Scientist: The target is a DUF3764 domain-containing protein from Rhodospirillales: MSLTAIITFEISNTYEEWEPGFYAAQPTARKAGIYDLAHGYDPENPNKCMVVVQAPSVEALQEFFNKNVEAVAASGHIIESTLISFYNV

The starting antibody Fv, numbered sequentially along each chain, is: VH: EVQLVESGGGLVRPGRSLRLSCTVSGFKLSILALSWVRQAPGKGLEWISFINLKPFKYTKEYAASVKGRFTISRDDSKNIAYLQMNSLKTEDTAVYYCTRQYQYSFDGYDFYNEAVWGQGTTVTVSS VL: DIQMTQSPSSLSASVGDRVTITCRTSQDIDDDLAWYQQKPGKAPKLLIFDATNLQTGVPSRFSGSGSGTVFTLTISSLQPEDFAAYYCQQDEFGVMTFGQGTRLEIK

The predicted pose of the binder on its target:
Amino acid sequence: MSLTAIITFEISNTYEEWEPGFYAAQPTARKAGIYDLAHGYDPENPNKCMVVVQAPSVEALQEFFNKNVEAVAASGHIIESTLISFYNV
Amino acid sequence: EVQLVESGGGLVRPGRSLRLSCTVSGFKLSILALSWVRQAPGKGLEWISFINLKPFKYTKEYAASVKGRFTISRDDSKNIAYLQMNSLKTEDTAVYYCTRQYQYSFDGYDFYNEAVWGQGTTVTVSS
Amino acid sequence: DIQMTQSPSSLSASVGDRVTITCRTSQDIDDDLAWYQQKPGKAPKLLIFDATNLQTGVPSRFSGSGSGTVFTLTISSLQPEDFAAYYCQQDEFGVMTFGQGTRLEIK
Repeated sequence: MSLTAIITFEISNTYEEWEPGFYAAQPTARKAGIYDLAHGYDPENPNKCMVVVQAPSVEALQEFFNKNVEAVAASGHIIESTLISFYNV
Repeated sequence: EVQLVESGGGLVRPGRSLRLSCTVSGFKLSILALSWVRQAPGKGLEWISFINLKPFKYTKEYAASVKGRFTISRDDSKNIAYLQMNSLKTEDTAVYYCTRQYQYSFDGYDFYNEAVWGQGTTVTVSS
Repeated sequence: DIQMTQSPSSLSASVGDRVTITCRTSQDIDDDLAWYQQKPGKAPKLLIFDATNLQTGVPSRFSGSGSGTVFTLTISSLQPEDFAAYYCQQDEFGVMTFGQGTRLEIK
């Protein structure tokens, strides 16, 4: 069974500065079974972003996040602002 | 560089309490998930507790040997994590380490990917 | 809970020997397996992560292999500084389950 995660967060930079880091993480994410379904920003507050991913489990996403959190933070993602919601699909 | 320094160890009698601290420097605790691992004299490594990041609601895990007696916590604003140890027993005698798992790196984002361990703090529980 | 069983529990060997340590897991952990070295009085040092990846600064005589439930650490030509305790460790989901350890001693 696959899982969909909706991840919202704030960035300390611009979306145009943040997005290359997200793309750079995708090969590592795919090896972990995590696939980008959508990503974008709030048009009224562009520092508020969302990412939608498919993951094999909550634990797989948590492990990926934990093992990549320094790189995620370096891309501009403000870790403390992150909210994650999980859905079965 | 990321450094973890444990403190608060000492000699205590059975049944008493002790609080260990893990001070983080060179990095913000808010982006670390931390574990406590202990090693009794002459014995192997035993994982005892884990605390996750704020995005995962600071979820906590405990080994059965300490569940109900030990409490892990963190104060991200102070860059300090804690292990509150209550109802101490002689079998809790050990060196206590805090640790952070290795990190991945990707093209253009070169970071320390090493697992980080403190040097440990010694807890001795005896009469 | 995952159970991790190392074999052998202790091993005597000479400088220059090839040494293999095995770690067996009670359930499939894919490649989420690390190997640690620990010398007396020191914190553990990571050698191998994700079953096969050599940590930066670790000599190439160390190698890891396996996936699923059986994993090996190999030292191709033993050096004097390699006499230590070795632990396998599963690090999936934040819980760090360790094997019981293997003590490698000089013959």

Colleague: The structures and binding outcomes here are all predictions, with no measurements behind them.

Scientist: What do heavy-chain Asn52 to Ser and Phe111 to Asp do?

Colleague: The modelled interaction stays about the same, so the starting design remains the incumbent. Ser52 gives up a hydrogen bond to target Asn66, and Asp111 loses the ring's packing against target Glu70 and Ala71. New contacts elsewhere, including heavy-chain Ala33 against target Asn66, may compensate.

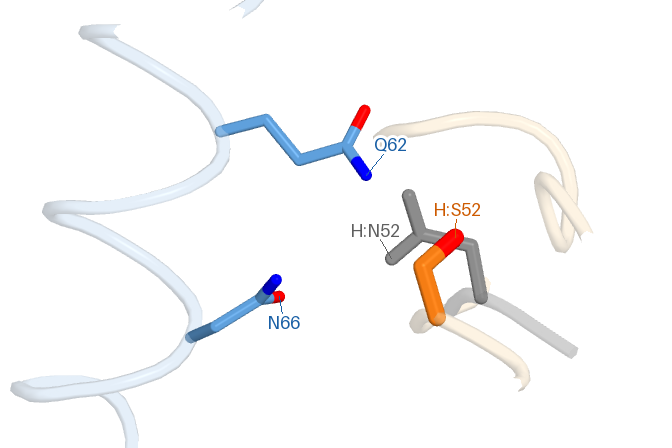
Heavy-chain Asn52 to Ser, with the old side chain gray, the new one orange, and target Gln62 and Asn66 blue. Dashes in these pictures mark polar contacts in a single prediction; only those that persist from model to model count as bonds in the text.

Scientist: What about heavy-chain Ser30 to His and Phe111 to Tyr?

Colleague: By the model, binding is about as likely, and the incumbent stays. His30 hydrogen-bonds to target Glu80, where serine only packs, while Tyr111 holds no lasting contact. The effects may cancel, or both may be minor.

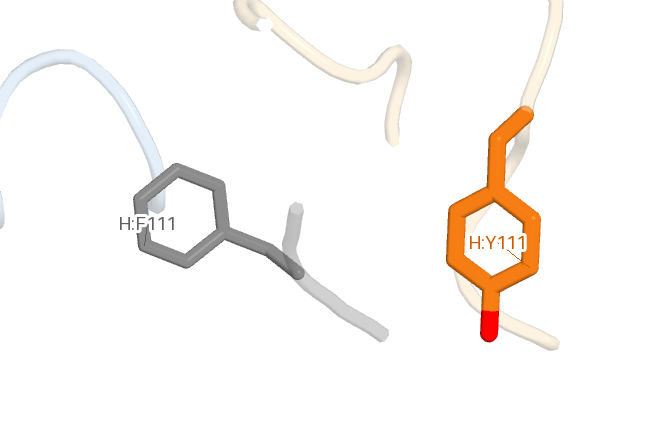
Heavy-chain Phe111 to Tyr, with the old binder overlaid on the new pose and no target residue near enough to draw.

Scientist: And heavy-chain Ala33 to Pro with Tyr104 to Glu?

Colleague: The modelled interaction gets stronger, and both changes enter the incumbent. Pro33 rests against target Asn66, which alanine only grazes. Glu104 loses tyrosine's contact with target Thr28, but keeps the backbone hydrogen bond to target Lys67 and adds a hydrogen bond to neighbouring Asn68. Either the closer packing or the new polar bond could be responsible.

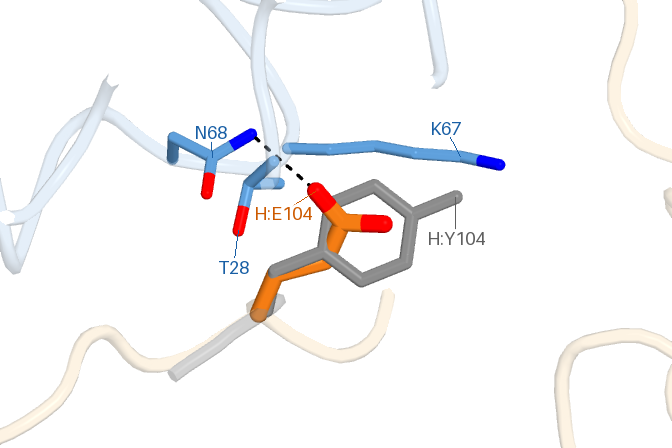
Heavy-chain Tyr104 to Glu, with target Thr28, Lys67 and Asn68.

Scientist: From there, how do heavy-chain Ser30 to Phe and Tyr112 to Ser fare?

Colleague: That design is less likely to bind, by the model, and is dropped. Phe30 lies against target Glu80, which serine hardly reaches, but heavy-chain Lys54 loses its contact there. Trading a lysine for an oily ring beside an acid may be unfavorable. Heavy-chain position 112 only brushes target Glu70 either way, though its change could also contribute.

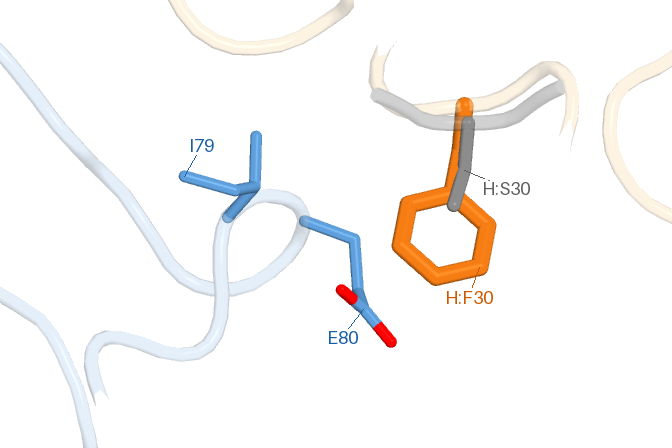
Heavy-chain Ser30 to Phe, with target Ile79 and Glu80.

Scientist: What happens with heavy-chain Ser30 to Gly and Phe56 to Gly?

Colleague: Binding becomes far less likely, by the model, so the incumbent stands. No reliable pose emerges, leaving no new contacts to read. In the incumbent, Phe56 sits against target Gln62, Phe65 and Ile84. Glycine would remove that largely hydrophobic packing, and both changes could loosen their loops.

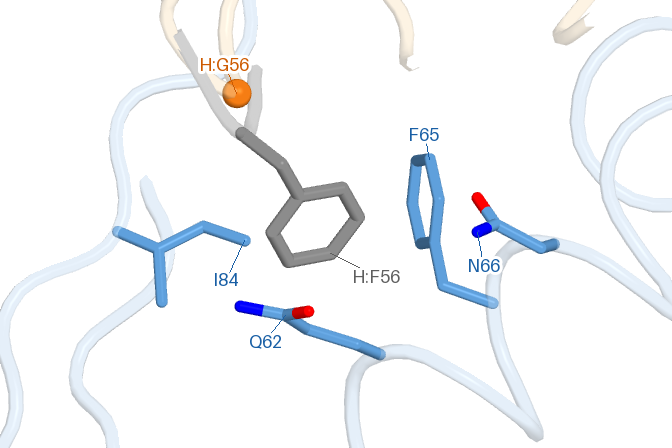
Heavy-chain Phe56 to Gly, overlaid on the incumbent's pose, with target Gln62, Phe65, Asn66 and Ile84.

Scientist: And heavy-chain Phe56 to Ser with light-chain Glu92 to Arg?

Colleague: This too is far less likely to bind, by the model, and neither change is kept. The antibody again cannot be placed with confidence. Small, polar serine is unlikely to cover the ring's patch, whereas Glu92 only skims target Glu63. That points toward the missing ring, without excluding the charge reversal.

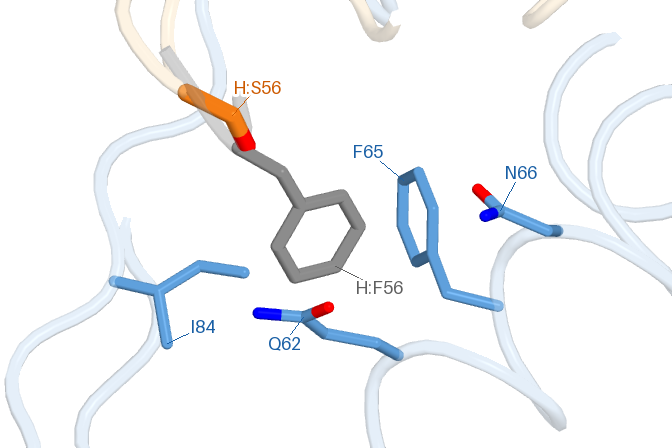
Heavy-chain Phe56 to Ser, overlaid on the incumbent's pose, with target Gln62, Phe65, Asn66 and Ile84.

Scientist: The next step pairs heavy-chain Asn52 to Gln with Pro55 to Met. What follows?

Colleague: A stronger modelled interaction, which makes this the incumbent. Gln52 preserves the hydrogen bond to target Asn66. Met55 keeps proline's contacts with target Phe65 and Thr82 and reaches Ile84 instead of Ile79, so a longer, flexible hydrophobe may suit this patch. Heavy-chain Phe56 also gains target Leu61, and heavy-chain Lys28 forms a salt bridge with target Glu80, although heavy-chain Glu104 loses its bond to target Asn68.

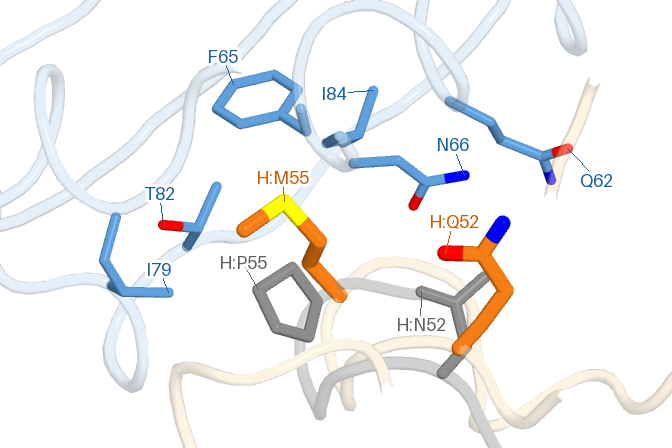
Heavy-chain Pro55 to Met and Asn52 to Gln, with target Gln62, Phe65, Asn66, Ile79, Thr82 and Ile84.

Scientist: What about heavy-chain Phe56 to Tyr and Tyr102 to Asp?

Colleague: The modelled interaction gets much weaker, and the incumbent holds. Tyr56 still meets target Gln62, Phe65 and Ile84 but loses Leu61, perhaps because the added hydroxyl fits poorly. Heavy-chain Leu53 also comes away from target Val69. Heavy-chain position 102 scarcely meets target Lys67 before or after, but its new charge could matter.

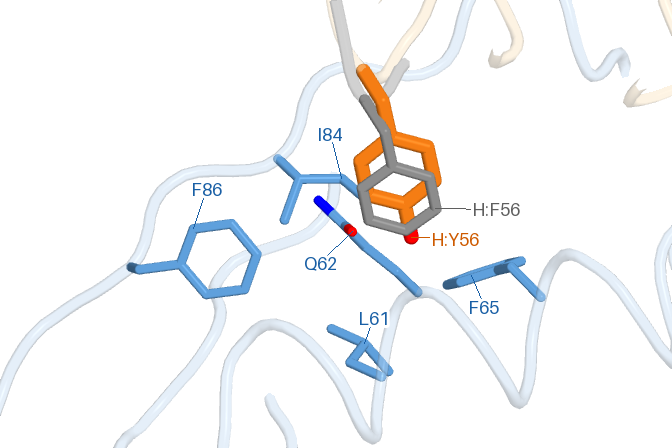
Heavy-chain Phe56 to Tyr, with target Leu61, Gln62, Phe65, Ile84 and Phe86.

Scientist: How do heavy-chain Phe27 to Pro and light-chain Asp30 to His compare?

Colleague: Predicted binding is essentially unchanged, so neither is adopted. Pro27 gives up most of the ring's contact with target Glu70, and His30 loses aspartate's faint touch on target Lys31. Neither contact appears essential.

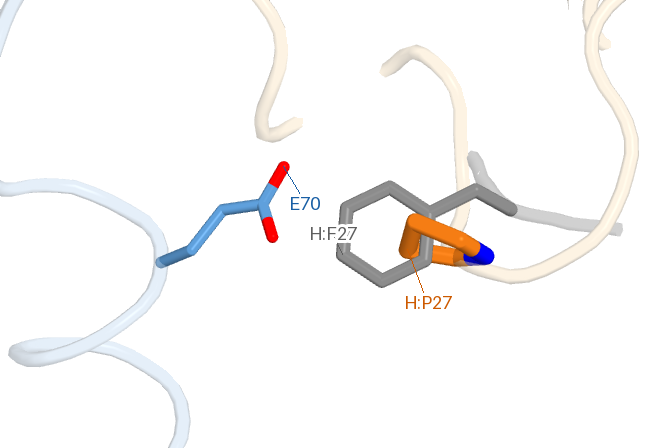
Heavy-chain Phe27 to Pro, with target Glu70.

Scientist: And heavy-chain Gln52 to Ser with Glu104 to Tyr?

Colleague: The modelled interaction holds level, leaving the incumbent in place. Ser52 again lacks the hydrogen bond to target Asn66. Tyr104 keeps the backbone bond to target Lys67 and adds packing there. Since that bond uses main-chain atoms, it can plausibly survive quite different side chains.

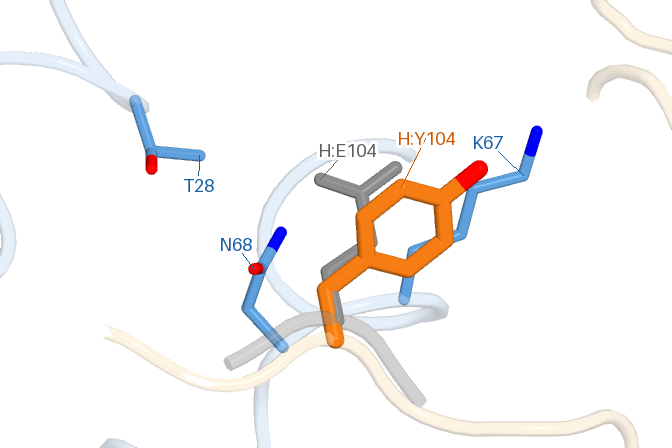
Heavy-chain Glu104 to Tyr, with target Thr28, Lys67 and Asn68.

Scientist: What comes of heavy-chain Phe27 to Tyr and light-chain Gly94 to Arg?

Colleague: The design is about as likely to bind, by the model, and the incumbent stays. Tyr27 adds a hydrogen bond to target Glu70 while retaining the packing. Arg94 finds no steady partner, where glycine brushes target Glu63 and Asn66. Light-chain Phe93 loses its backbone bond to target Glu63, possibly offsetting any gain.

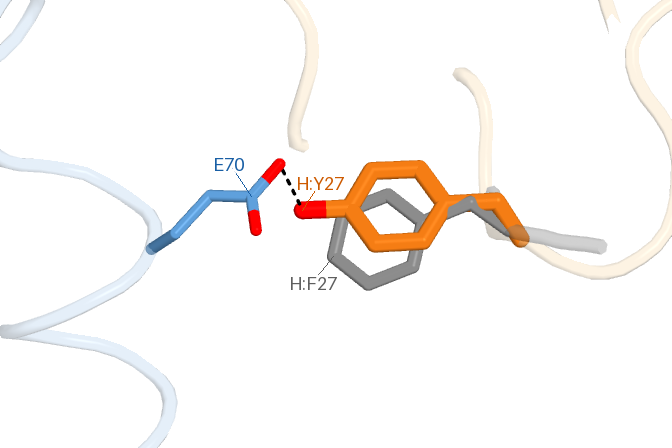
Heavy-chain Phe27 to Tyr, with target Glu70.

Scientist: What if heavy-chain Phe56 to Tyr comes with light-chain Glu92 to Gln?

Colleague: The modelled interaction gets far weaker, and the pair is discarded. Tyr56 hydrogen-bonds to the backbone of target Leu61 in place of packing against it, while Gln92, like glutamate, only grazes target Glu63. Two large losses with different companion changes suggest that the hydroxyl is poorly tolerated even when it finds a partner.

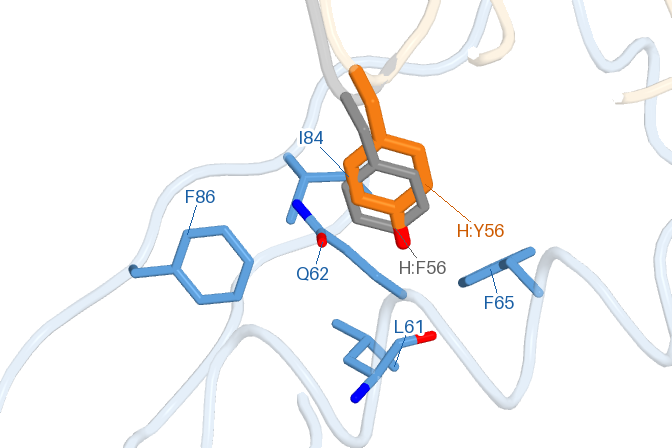
Heavy-chain Phe56 to Tyr, with target Leu61, Gln62, Phe65, Ile84 and Phe86.

Scientist: How about heavy-chain Met55 to Pro and Glu104 to Lys?

Colleague: By the model, binding is less likely, so the incumbent remains. Pro55 touches target Ile79 and Thr82 but lacks methionine's contacts with target Phe65 and Ile84. Lys104 retains the backbone bond to target Lys67 while bringing a like charge alongside it. Either change could cost something.

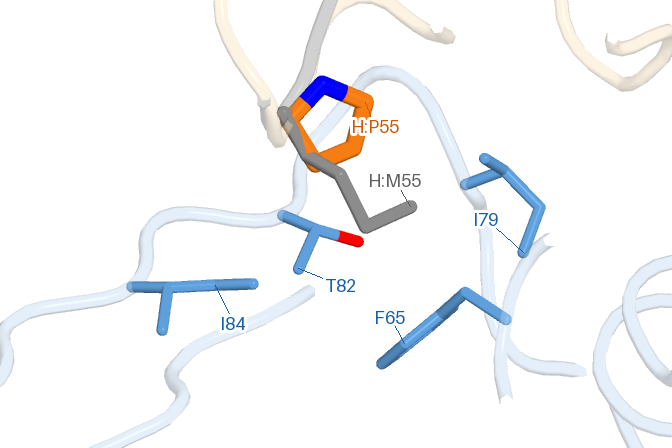
Heavy-chain Met55 to Pro, with target Phe65, Ile79, Thr82 and Ile84.

Scientist: And heavy-chain Met55 to Pro with light-chain Phe93 to Lys?

Colleague: The modelled interaction again gets weaker, and neither carries forward. Lys93 keeps the contact with target Glu59 and the backbone bond to target Glu63, but stops packing against the latter. Pro55 loses target Phe65 and Ile84, and, as in the previous step, heavy-chain Ser30 loses its hydrogen bond to target Glu80. The repetition suggests that methionine matters.

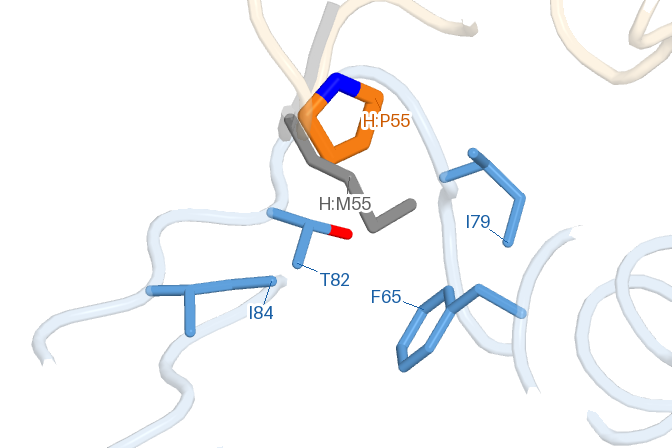
Heavy-chain Met55 to Pro, with target Phe65, Ile79, Thr82 and Ile84.

Scientist: What do heavy-chain Ile31 to Met and Gln103 to Trp do?

Colleague: They make binding less likely, by the model, and the incumbent stands. Met31 keeps target Ile79 and adds Ala73. Trp103 still lies against target Lys67, but loses glutamine's hydrogen bonds to the backbone of target Asn66, Val69 and Glu70. An amide can both donate and accept hydrogen bonds, a role the bulky indole probably cannot fill.

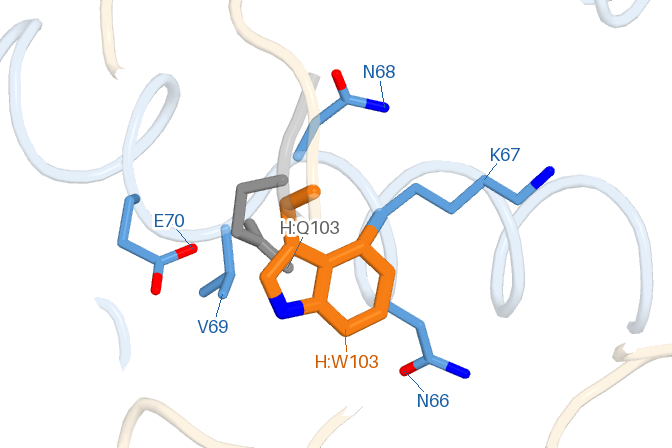
Heavy-chain Gln103 to Trp, with target Asn66, Lys67, Asn68, Val69 and Glu70.

Scientist: And heavy-chain Gly108 to Pro with light-chain Asp91 to Arg?

Colleague: The modelled interaction gets stronger, and both join the incumbent. Replacing Asp91 removes a negative charge near target Glu63, and Arg91 packs against target Lys67, although that also pairs like charges. Heavy-chain position 108 has no stable target contact either way, but proline may stiffen its loop. The contacts do not fully explain the gain.

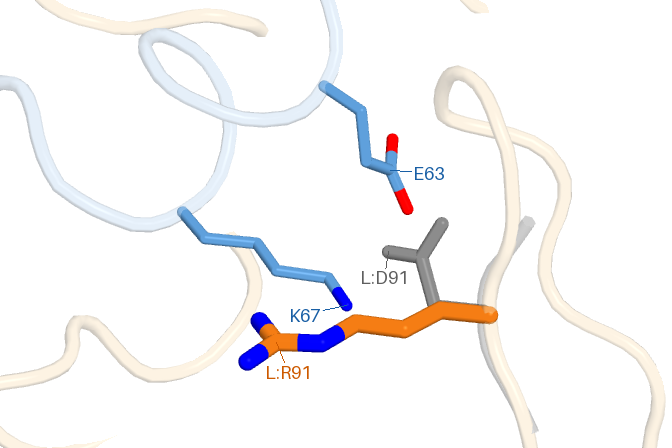
Light-chain Asp91 to Arg, with target Glu63 and Lys67.

Scientist: Which design is best overall?

Colleague: That incumbent, which is far more likely to bind than the start, by the model. It carries heavy-chain Pro33, Gln52, Met55, Glu104 and Pro108, plus light-chain Arg91.

Its sequence is: VH: EVQLVESGGGLVRPGRSLRLSCTVSGFKLSILPLSWVRQAPGKGLEWISFIQLKMFKYTKEYAASVKGRFTISRDDSKNIAYLQMNSLKTEDTAVYYCTRQYQESFDPYDFYNEAVWGQGTTVTVSS VL: DIQMTQSPSSLSASVGDRVTITCRTSQDIDDDLAWYQQKPGKAPKLLIFDATNLQTGVPSRFSGSGSGTVFTLTISSLQPEDFAAYYCQQREFGVMTFGQGTRLEIK

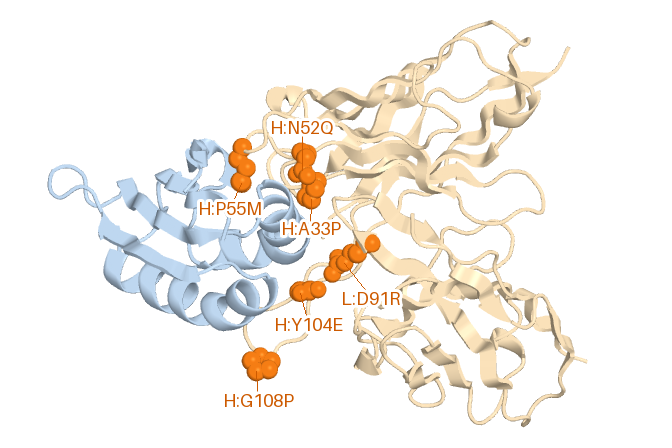
The whole final complex, with the target pale blue, the binder pale orange and side chains that differ from the start as orange spheres.

Scientist: So what does this target want from a binder?

Colleague: The predictions chiefly favor hydrophobic packing around target Leu61, Phe65 and Ile84, supplied by heavy-chain Phe56, a plain aromatic ring, and Met55, a flexible nonpolar chain. They also favor an amide at heavy-chain position 103 to bond with the target backbone. Because the changes come in pairs, these individual preferences are inferences.

Heavy-chain Pro33 against target Asn66, heavy-chain Pro108 and removal of the light-chain acid at position 91 all accompany predicted gains. Heavy-chain Arg100 forms a salt bridge with target Glu70, and heavy-chain Phe106 packs broadly around target Ala25, Thr28 and Ala71, though no step varies either. Heavy-chain positions 27, 52 and 111 appear tolerant, and 104 seems to accept glutamate or tyrosine.

On the heavy chain, the predictions argue against glycine, serine or even tyrosine at 56, a return to proline at 55, and trading the hydrogen bonds of Gln103 for bulk.